Reshaping a minibinder for a tRNA methyltransferase

The starting design is a 63-residue, three-helix minibinder set against tRNA (guanine-N(7)-)-methyltransferase from Planctomycetota. All structures and binding outcomes here are computed, and none has been measured.

Target sequence: MSQNPSNPHVPGKSDRFSGGKLGHGRELDVAPGKIGVSPEEYPALPDEVMSNPLAGRLDPRRWFAAPANRFEIEIGCGKGTFILNVAKENPHTNFLGIEWEGAFYAYTADRVRRAALGNVRLLHADAVAFLKWRCPNEIVNTIHLYYSDPWPKSKHHKNRVVQDKFLEQAWRALAPGGELRIVTDHDEYWAWMETFFARWTDATHAPGGRVFSRELFVAPEWVGEGQVVATNYEKKMCGETKKPHATVLRKS

Starting binder sequence: MSLFDVLDDLSDEYGDNDYVKYKIFWKNRDFDRDEDELESKIDDIRRDYKKVYDKYERFKRRQ

This is the structural model for those sequences.
Amino acid sequence: MSQNPSNPHVPGKSDRFSGGKLGHGRELDVAPGKIGVSPEEYPALPDEVMSNPLAGRLDPRRWFAAPANRFEIEIGCGKGTFILNVAKENPHTNFLGIEWEGAFYAYTADRVRRAALGNVRLLHADAVAFLKWRCPNEIVNTIHLYYSDPWPKSKHHKNRVVQDKFLEQAWRALAPGGELRIVTDHDEYWAWMETFFARWTDATHAPGGRVFSRELFVAPEWVGEGQVVATNYEKKMCGETKKPHATVLRKS
Amino acid sequence: MSLFDVLDDLSDEYGDNDYVKYKIFWKNRDFDRDEDELESKIDDIRRDYKKVYDKYERFKRRQ
Repeated sequence: MSQNPSNPHVPGKSDRFSGGKLGHGRELDVAPGKIGVSPEEYPALPDEVMSNPLAGRLDPRRWFAAPANRFEIEIGCGKGTFILNVAKENPHTNFLGIEWEGAFYAYTADRVRRAALGNVRLLHADAVAFLKWRCPNEIVNTIHLYYSDPWPKSKHHKNRVVQDKFLEQAWRALAPGGELRIVTDHDEYWAWMETFFARWTDATHAPGGRVFSRELFVAPEWVGEGQVVATNYEKKMCGETKKPHATVLRKS
Repeated sequence: MSLFDVLDDLSDEYGDNDYVKYKIFWKNRDFDRDEDELESKIDDIRRDYKKVYDKYERFKRRQ
């Protein structure tokens, strides 16, 4: 028997992405159900959410072999250098990478597959929408947001991740004591972020009473000198004359 | 051009709507694996977007 009728997944186009420049012409294998989150694991959002926004909730921790482990999310994985490094250093923590861009998603999932990391899953999705519609309350121990797109044109500022709609969902999804870790090297976007940080850390102004406390960012011990999170981007831009902006927002 | 770019253009045309963007993104995510395949589907995606948008608007009017 070449196919099991109870198994809807058939390898095909959804399993493979053109590598393009990122893959140097190679086909990238996202390994649905093992690395890439499969359609069976991530069903369509039911229309019922229009009247009951909780109808789409699912538990992404069940996508891992050890669902009771700590659960962390990286938003915007890029080439996957951070998520691969942190997963190697933390084998008893589960990491979900959420990447909007199909090429980066496929590149990172293929890297994770080749590295044989059992504690990493990749989701091709809008991370803010995933948090809003699918992620239950208080299940995430850490959210990583490193070098997200600054969208410098004013008409594109709506696409910036750091906004009230994101911070609301991040606060809700974080477990008590959980943290949101943010790094950027873009000065204007940081100034933008600081206006949100001011409101979300001030108990008298926090939207809906949802308050973060702010902490200094401390680079992980495994990160080399001169880097903050050891992304591919940092390796290229590391220098003594300009340090990236970083912060931690803690949910009590 | 990526699926994100297509949805960004549609969001500018119809107004920002995270429900509609989510539904259309998820339905069409497989075409985002290369630009040629996505380009061949753009007209279909735009029609689907309008269809989902119209359904959403009918629902909200009944609220």

The binder's second helix lies across the target, with Y19, Y22 and W26 along target residues 42 to 50, F25 against target W100, H124 and A125, and R33 against target F17. On the first helix, F4 meets target W100 and W151, while D8 and D12 pair with target K158. The third helix rests Y56 and F59 on target M50.

Each mutant is compared with the parent, meaning the best design so far. Replacements are always in the binder.

1. Problem: What does E35->P do at the start of the third helix, where the glutamate has no lasting target contact? Solution: Predicted affinity increases, and the mutant becomes the parent. Proline makes no lasting contact either, but the binder shifts, separating D16 from target K165 and F25 from target W100. The contacts do not explain the gain, though proline may stiffen the start of the helix.

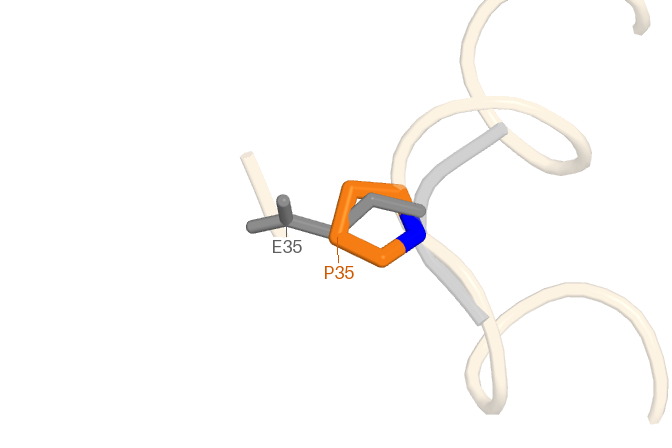
E35->P has no target residue near enough to draw; close-ups show the old side chain in gray, the new one in orange and target residues in blue. These views use one predicted model apiece and draw its polar contacts as dashes; a bond that most other predictions lack is treated as absent in the text.

2. Problem: How does F25->Y fare in the second helix, where the ring lies against target H124 and A125? Solution: Predicted affinity decreases sharply, and the binder can no longer be placed reliably. Tyrosine adds only a hydroxyl, so the site may lack either room or a partner for it.

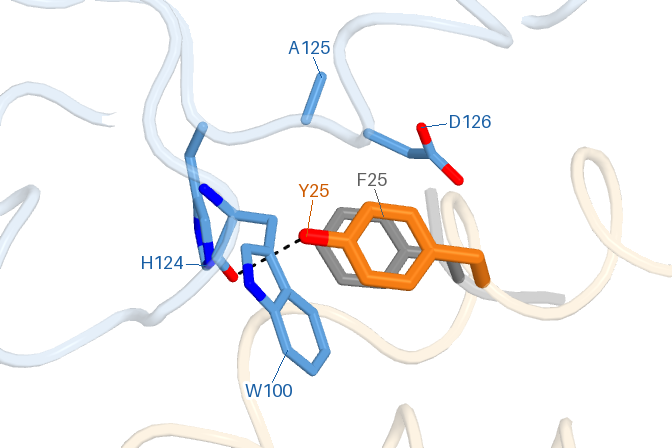
F25->Y with target W100, H124, A125 and D126.

3. Problem: What follows from D18->I, which replaces a second-helix aspartate that forms a salt bridge with target K132? Solution: The mutant scores below the parent, and its position on the target is uncertain. Isoleucine cannot pair with lysine's charge, a likely cause.

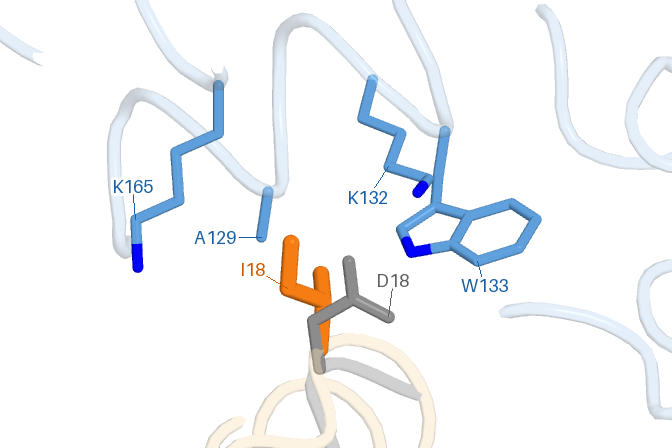
D18->I with target A129, K132, W133 and K165.

4. Problem: And D18->V, a smaller replacement for the same partner of target K132? Solution: It too is predicted to impair binding, again without a dependable placement. Both hydrophobic residues remove the charge and branch close to the backbone, which can be awkward in a helix. Either feature could matter.

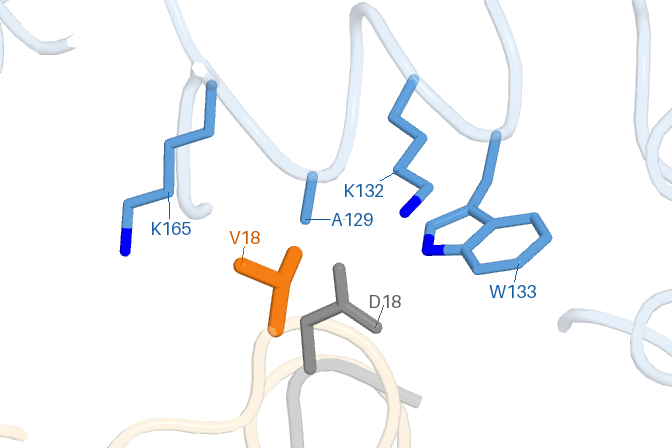
D18->V with target A129, K132, W133 and K165.

5. Problem: What happens with F4->L in the first helix, where phenylalanine touches target W100, W151 and N159? Solution: Predicted affinity decreases. Leucine still meets the tryptophans but leaves target N159. Its short, branched side chain may cover their broad rings less well.

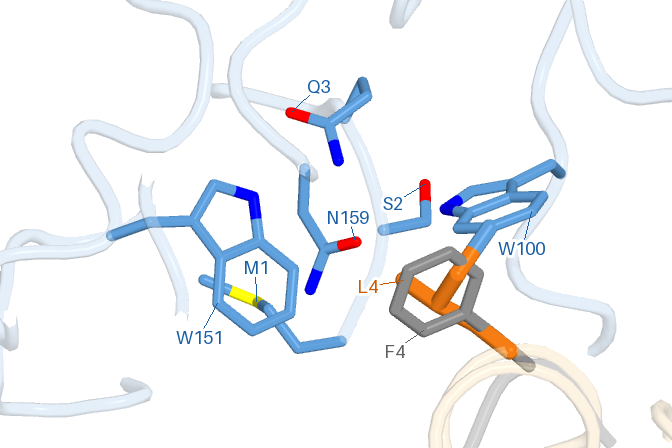
F4->L with nearby target residues, including W100, W151 and N159.

6. Problem: What about F4->R, which puts a charge in that same spot against target W100, W151 and N159? Solution: This mutant scores above the parent and takes its place. Arginine stays against the tryptophans and forms a salt bridge with target E101. Binder F25 regains target W100, while D8 loses its bridge to target K158. A long, positive side chain plausibly suits aromatic rings with an acid nearby.

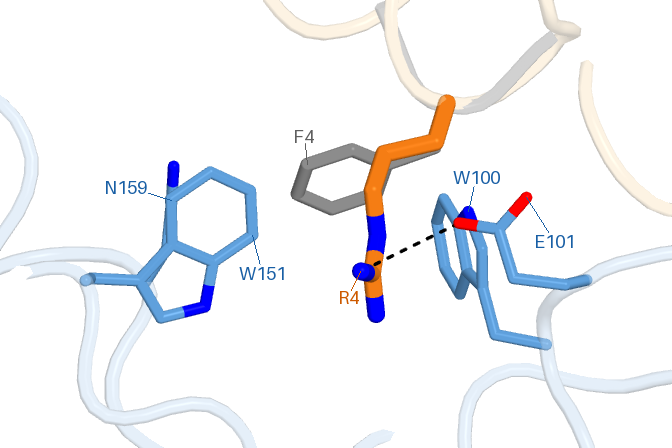
F4->R with target W100, E101, W151 and N159.

7. Problem: How does D8->E + K23->R + F25->I + F59->L perform? In the parent, D8 grazes target N159, K23 bonds to target D47 and the L45 backbone, F25 touches target W100, H124 and A125, and F59 rests on target M50 and S51. Solution: Predicted affinity falls steeply, and no reliable binding arrangement emerges. These conservative-looking replacements disturb much of the interface at once, and none can be singled out.

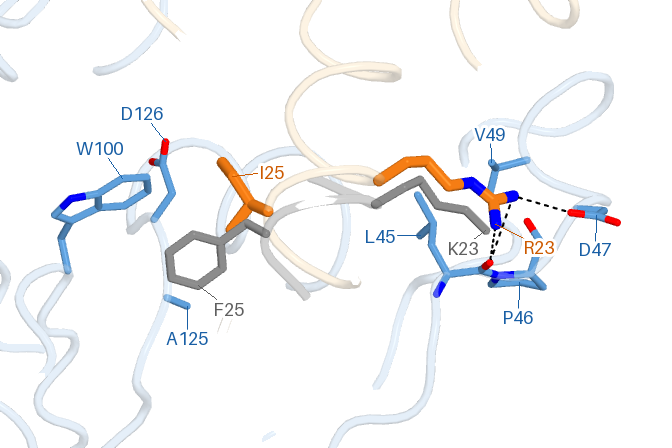
K23->R + F25->I with nearby target residues, including L45, D47, W100 and A125.

8. Problem: What does D32->S change late in the second helix, where aspartate bonds to the target G102 backbone but sits near the like charge of target E101? Solution: Predicted affinity is essentially unchanged, so the parent stays. Serine only brushes target G102 and H124. Relief from repulsion may be offset by the lost hydrogen bond.

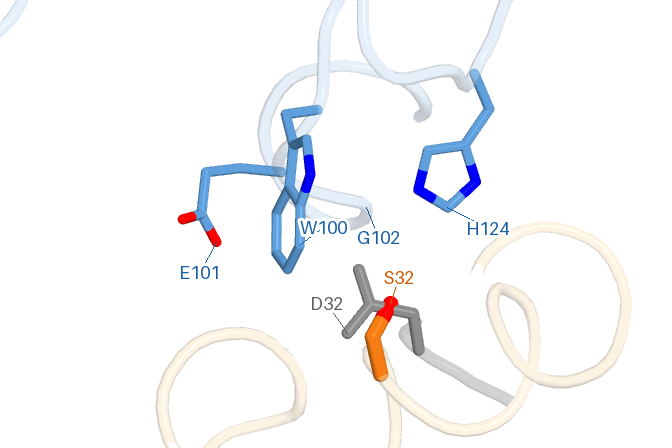
D32->S with target W100, E101, G102 and H124.

9. Problem: What is the effect of Y22->N, given that this second-helix tyrosine hydrogen-bonds to target Y42 and R134 and lies against target L45, A129 and W133? Solution: The replacement is predicted to impair binding. Asparagine keeps only target L45 and A129, and is probably too short to fill the site as far as target W133.

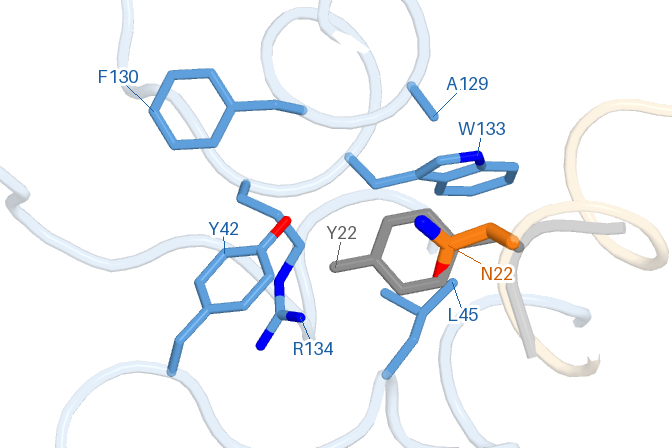
Y22->N with nearby target residues, including Y42, L45, A129, W133 and R134.

10. Problem: How does K21->Q + W26->H + D32->S + D34->E compare? K21 and D34 have no lasting target contacts, W26 covers target Y42, P43 and A44, and D32 bonds to the target G102 backbone near E101. Solution: Predicted affinity increases, and all four replacements carry forward. H26 still touches target Y42 and A44. S32 meets target W100 and hydrogen-bonds to target H124 and the G102 backbone, while F25 loses target H124. Q21 and E34 stay clear of the target. Since D32->S alone was neutral, the gain seems to need at least one of the others.

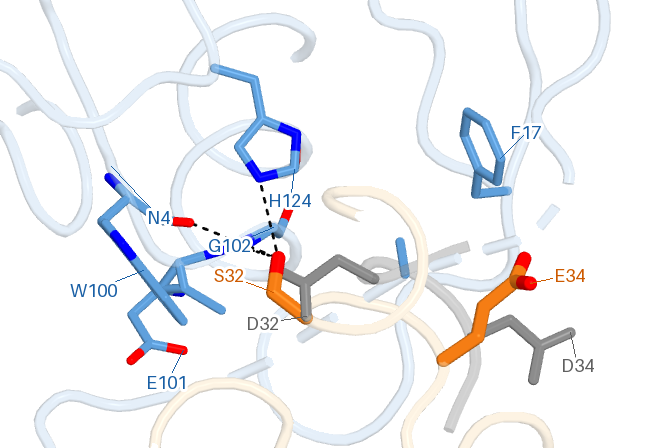
D32->S + D34->E with nearby target residues, including W100, E101, G102 and H124.

11. Problem: What comes of R4->Y + E37->L + R46->K? Here R4 lies against target W100 and W151, while E37 and R46, in the third helix, have no lasting target contact. Solution: The mutant scores far below the parent. Y4 touches target W100 and bonds to its backbone, but leaves target W151. Binder L3 loses target W100, and D8 trades its hydrogen bond to target N159 for a salt bridge with target K158. L37 and K46 remain out of contact. This mutant alone cannot assign the blame.

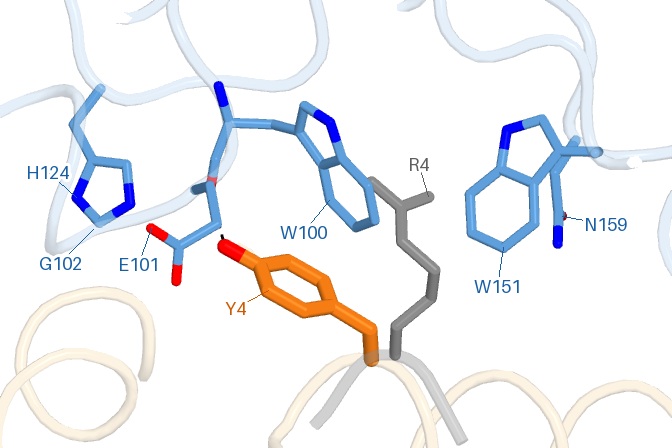
R4->Y with nearby target residues, including W100, E101, W151 and N159.

12. Problem: What does R4->Y do by itself at the site against target W100 and W151? Solution: Predicted affinity again decreases sharply, so this replacement could account for the previous result. Tyrosine touches the tryptophans and hydrogen-bonds to target N159, yet binder L3 and D8 rearrange as before. The loss may reflect the missing positive charge, or a rigid ring displacing the first helix.

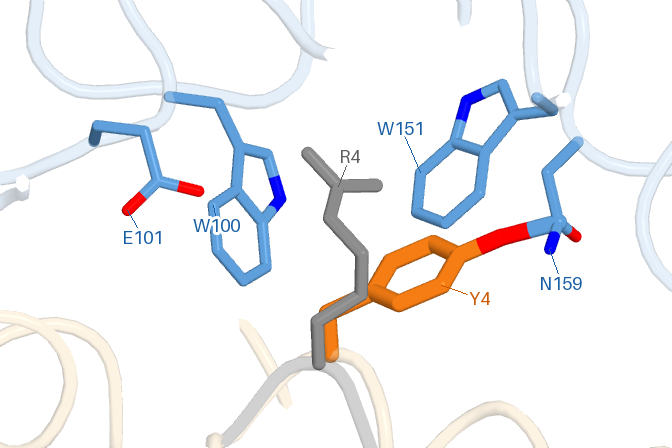
R4->Y with target W100, E101, W151 and N159.

13. Problem: Where does Y22->E + S32->F + K55->Q lead? Y22 spans target Y42, L45, A129, W133 and R134, S32 bonds to target G102 and H124, and K55 pairs with target D47. Solution: The combination is predicted to improve binding and becomes the parent. E22 keeps target L45, A129 and W133, and Q55 loses the salt bridge. F32 nestles among target F17, G102, A103, A106 and H124. Elsewhere, binder D18 reaches target W133, H26 bonds to the target A44 backbone, and R33 pairs with target D15. Filling a largely nonpolar hollow with F32 is an appealing explanation, but no replacement is isolated here.

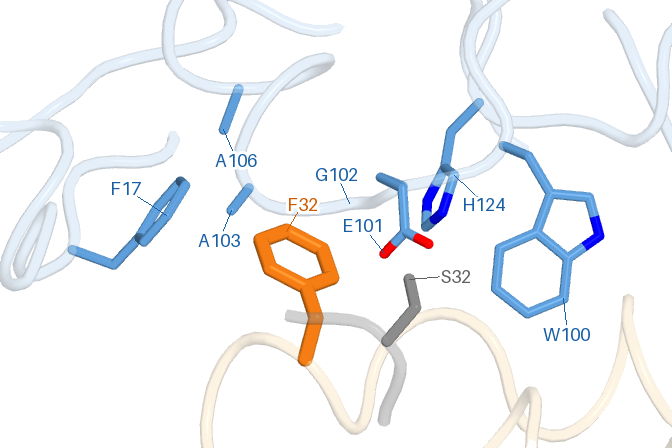
S32->F with nearby target residues, including F17, G102, A103, A106 and H124.

14. Problem: What does D8->S do in the first helix, where aspartate hydrogen-bonds to target N159? Solution: The mutant scores about level with the parent, which is kept. A backbone hydrogen bond with target K158 appears instead, suggesting that this edge accepts different small polar residues.

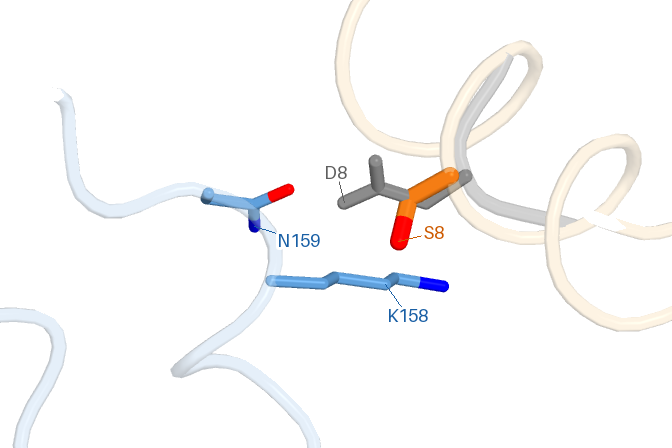
D8->S with target K158 and N159.

15. Problem: How does R33->Q fare at the end of the second helix, where arginine pairs with target D15 and leans on target F17? Solution: Predicted affinity decreases. Glutamine keeps target F17 but loses the salt bridge, and the binder shifts, taking D18, Y19 and E22 off target W133. The charge pair may help hold the whole helix in register.

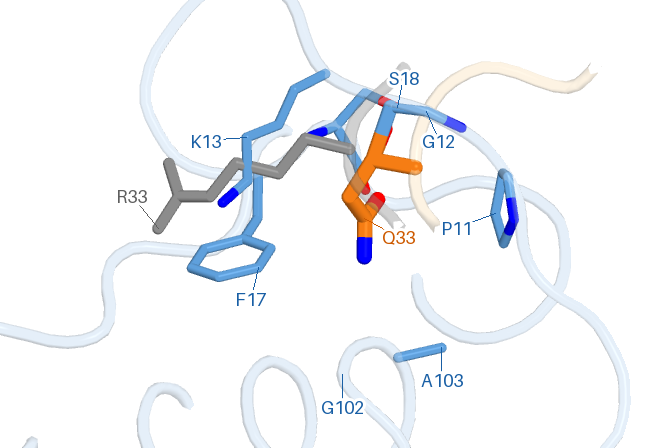
R33->Q with nearby target residues, including K13, F17 and G102.

16. Problem: What happens with F32->M, replacing the ring held among target F17, G102, A103, A106 and H124? Solution: It scores below the parent. Methionine lies against target W100 and E101 instead. Binder R33 loses its bridge to target D15, and E22 comes near the like charge of target D126. The hollow seems to favor a flat ring over a flexible hydrophobic chain.

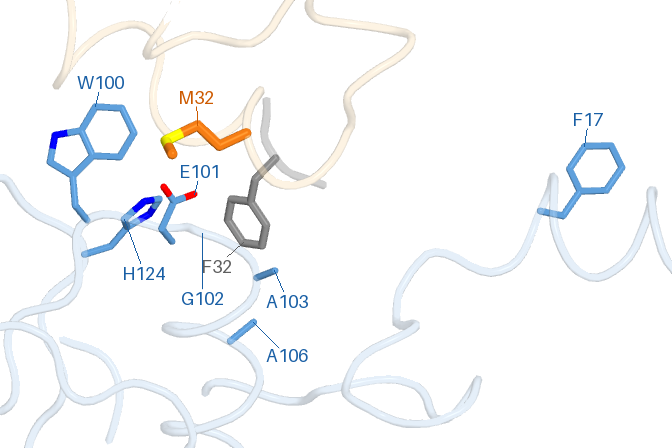
F32->M with nearby target residues, including F17, W100, E101 and H124.

17. Problem: How does R4->K compare, where arginine touches target W100 and W151 and pairs with target E101? Solution: Predicted affinity hardly changes, and arginine is retained. Lysine stays against the tryptophans without the salt bridge, suggesting that a long, positive side chain matters more than that particular pairing.

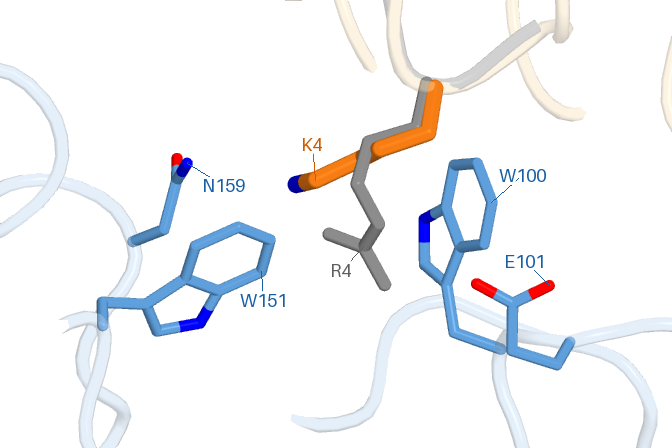
R4->K with target W100, E101, W151 and N159.

The best design is the mutant from step 13, which scores far above the start and has a confidently predicted interface. It carries F4->R + K21->Q + Y22->E + W26->H + D32->F + D34->E + E35->P + K55->Q.

Final binder sequence: MSLRDVLDDLSDEYGDNDYVQEKIFHKNRDFFREPDELESKIDDIRRDYKKVYDQYERFKRRQ

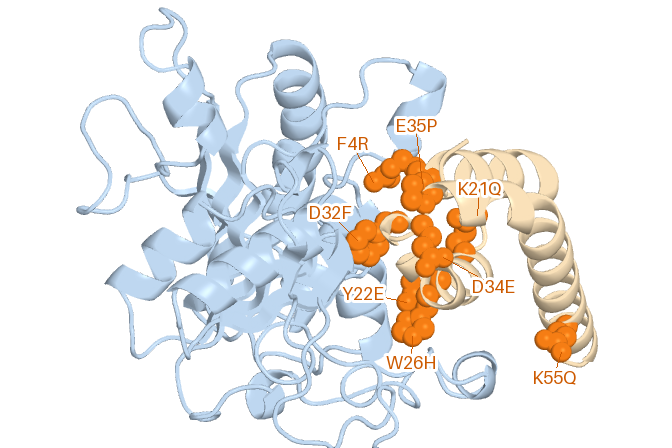
The final complex, with the target pale blue, the binder pale orange and side chains that differ from the start as orange spheres.

The predictions favor an interface carried by the binder's second helix, with charge at each end: D18 facing target K132 and R33 facing target D15. Between them, they favor phenylalanine at 25, against target W100 and A125, and at 32, in the hollow beside target F17. Binder position 22 appears to need enough length to reach target W133. On the first helix, they favor arginine or lysine at 4, against target W100 and W151, while position 8 takes aspartate or serine. Proline is favored at 35, away from the target.

Binder D12, Y19, K23, H26, R29, Y56 and F59 complete the modelled interface, though none was varied alone. The predictions argue against leucine or tyrosine at binder position 4, isoleucine or valine at 18, asparagine at 22, tyrosine at 25, methionine at 32 and glutamine at 33.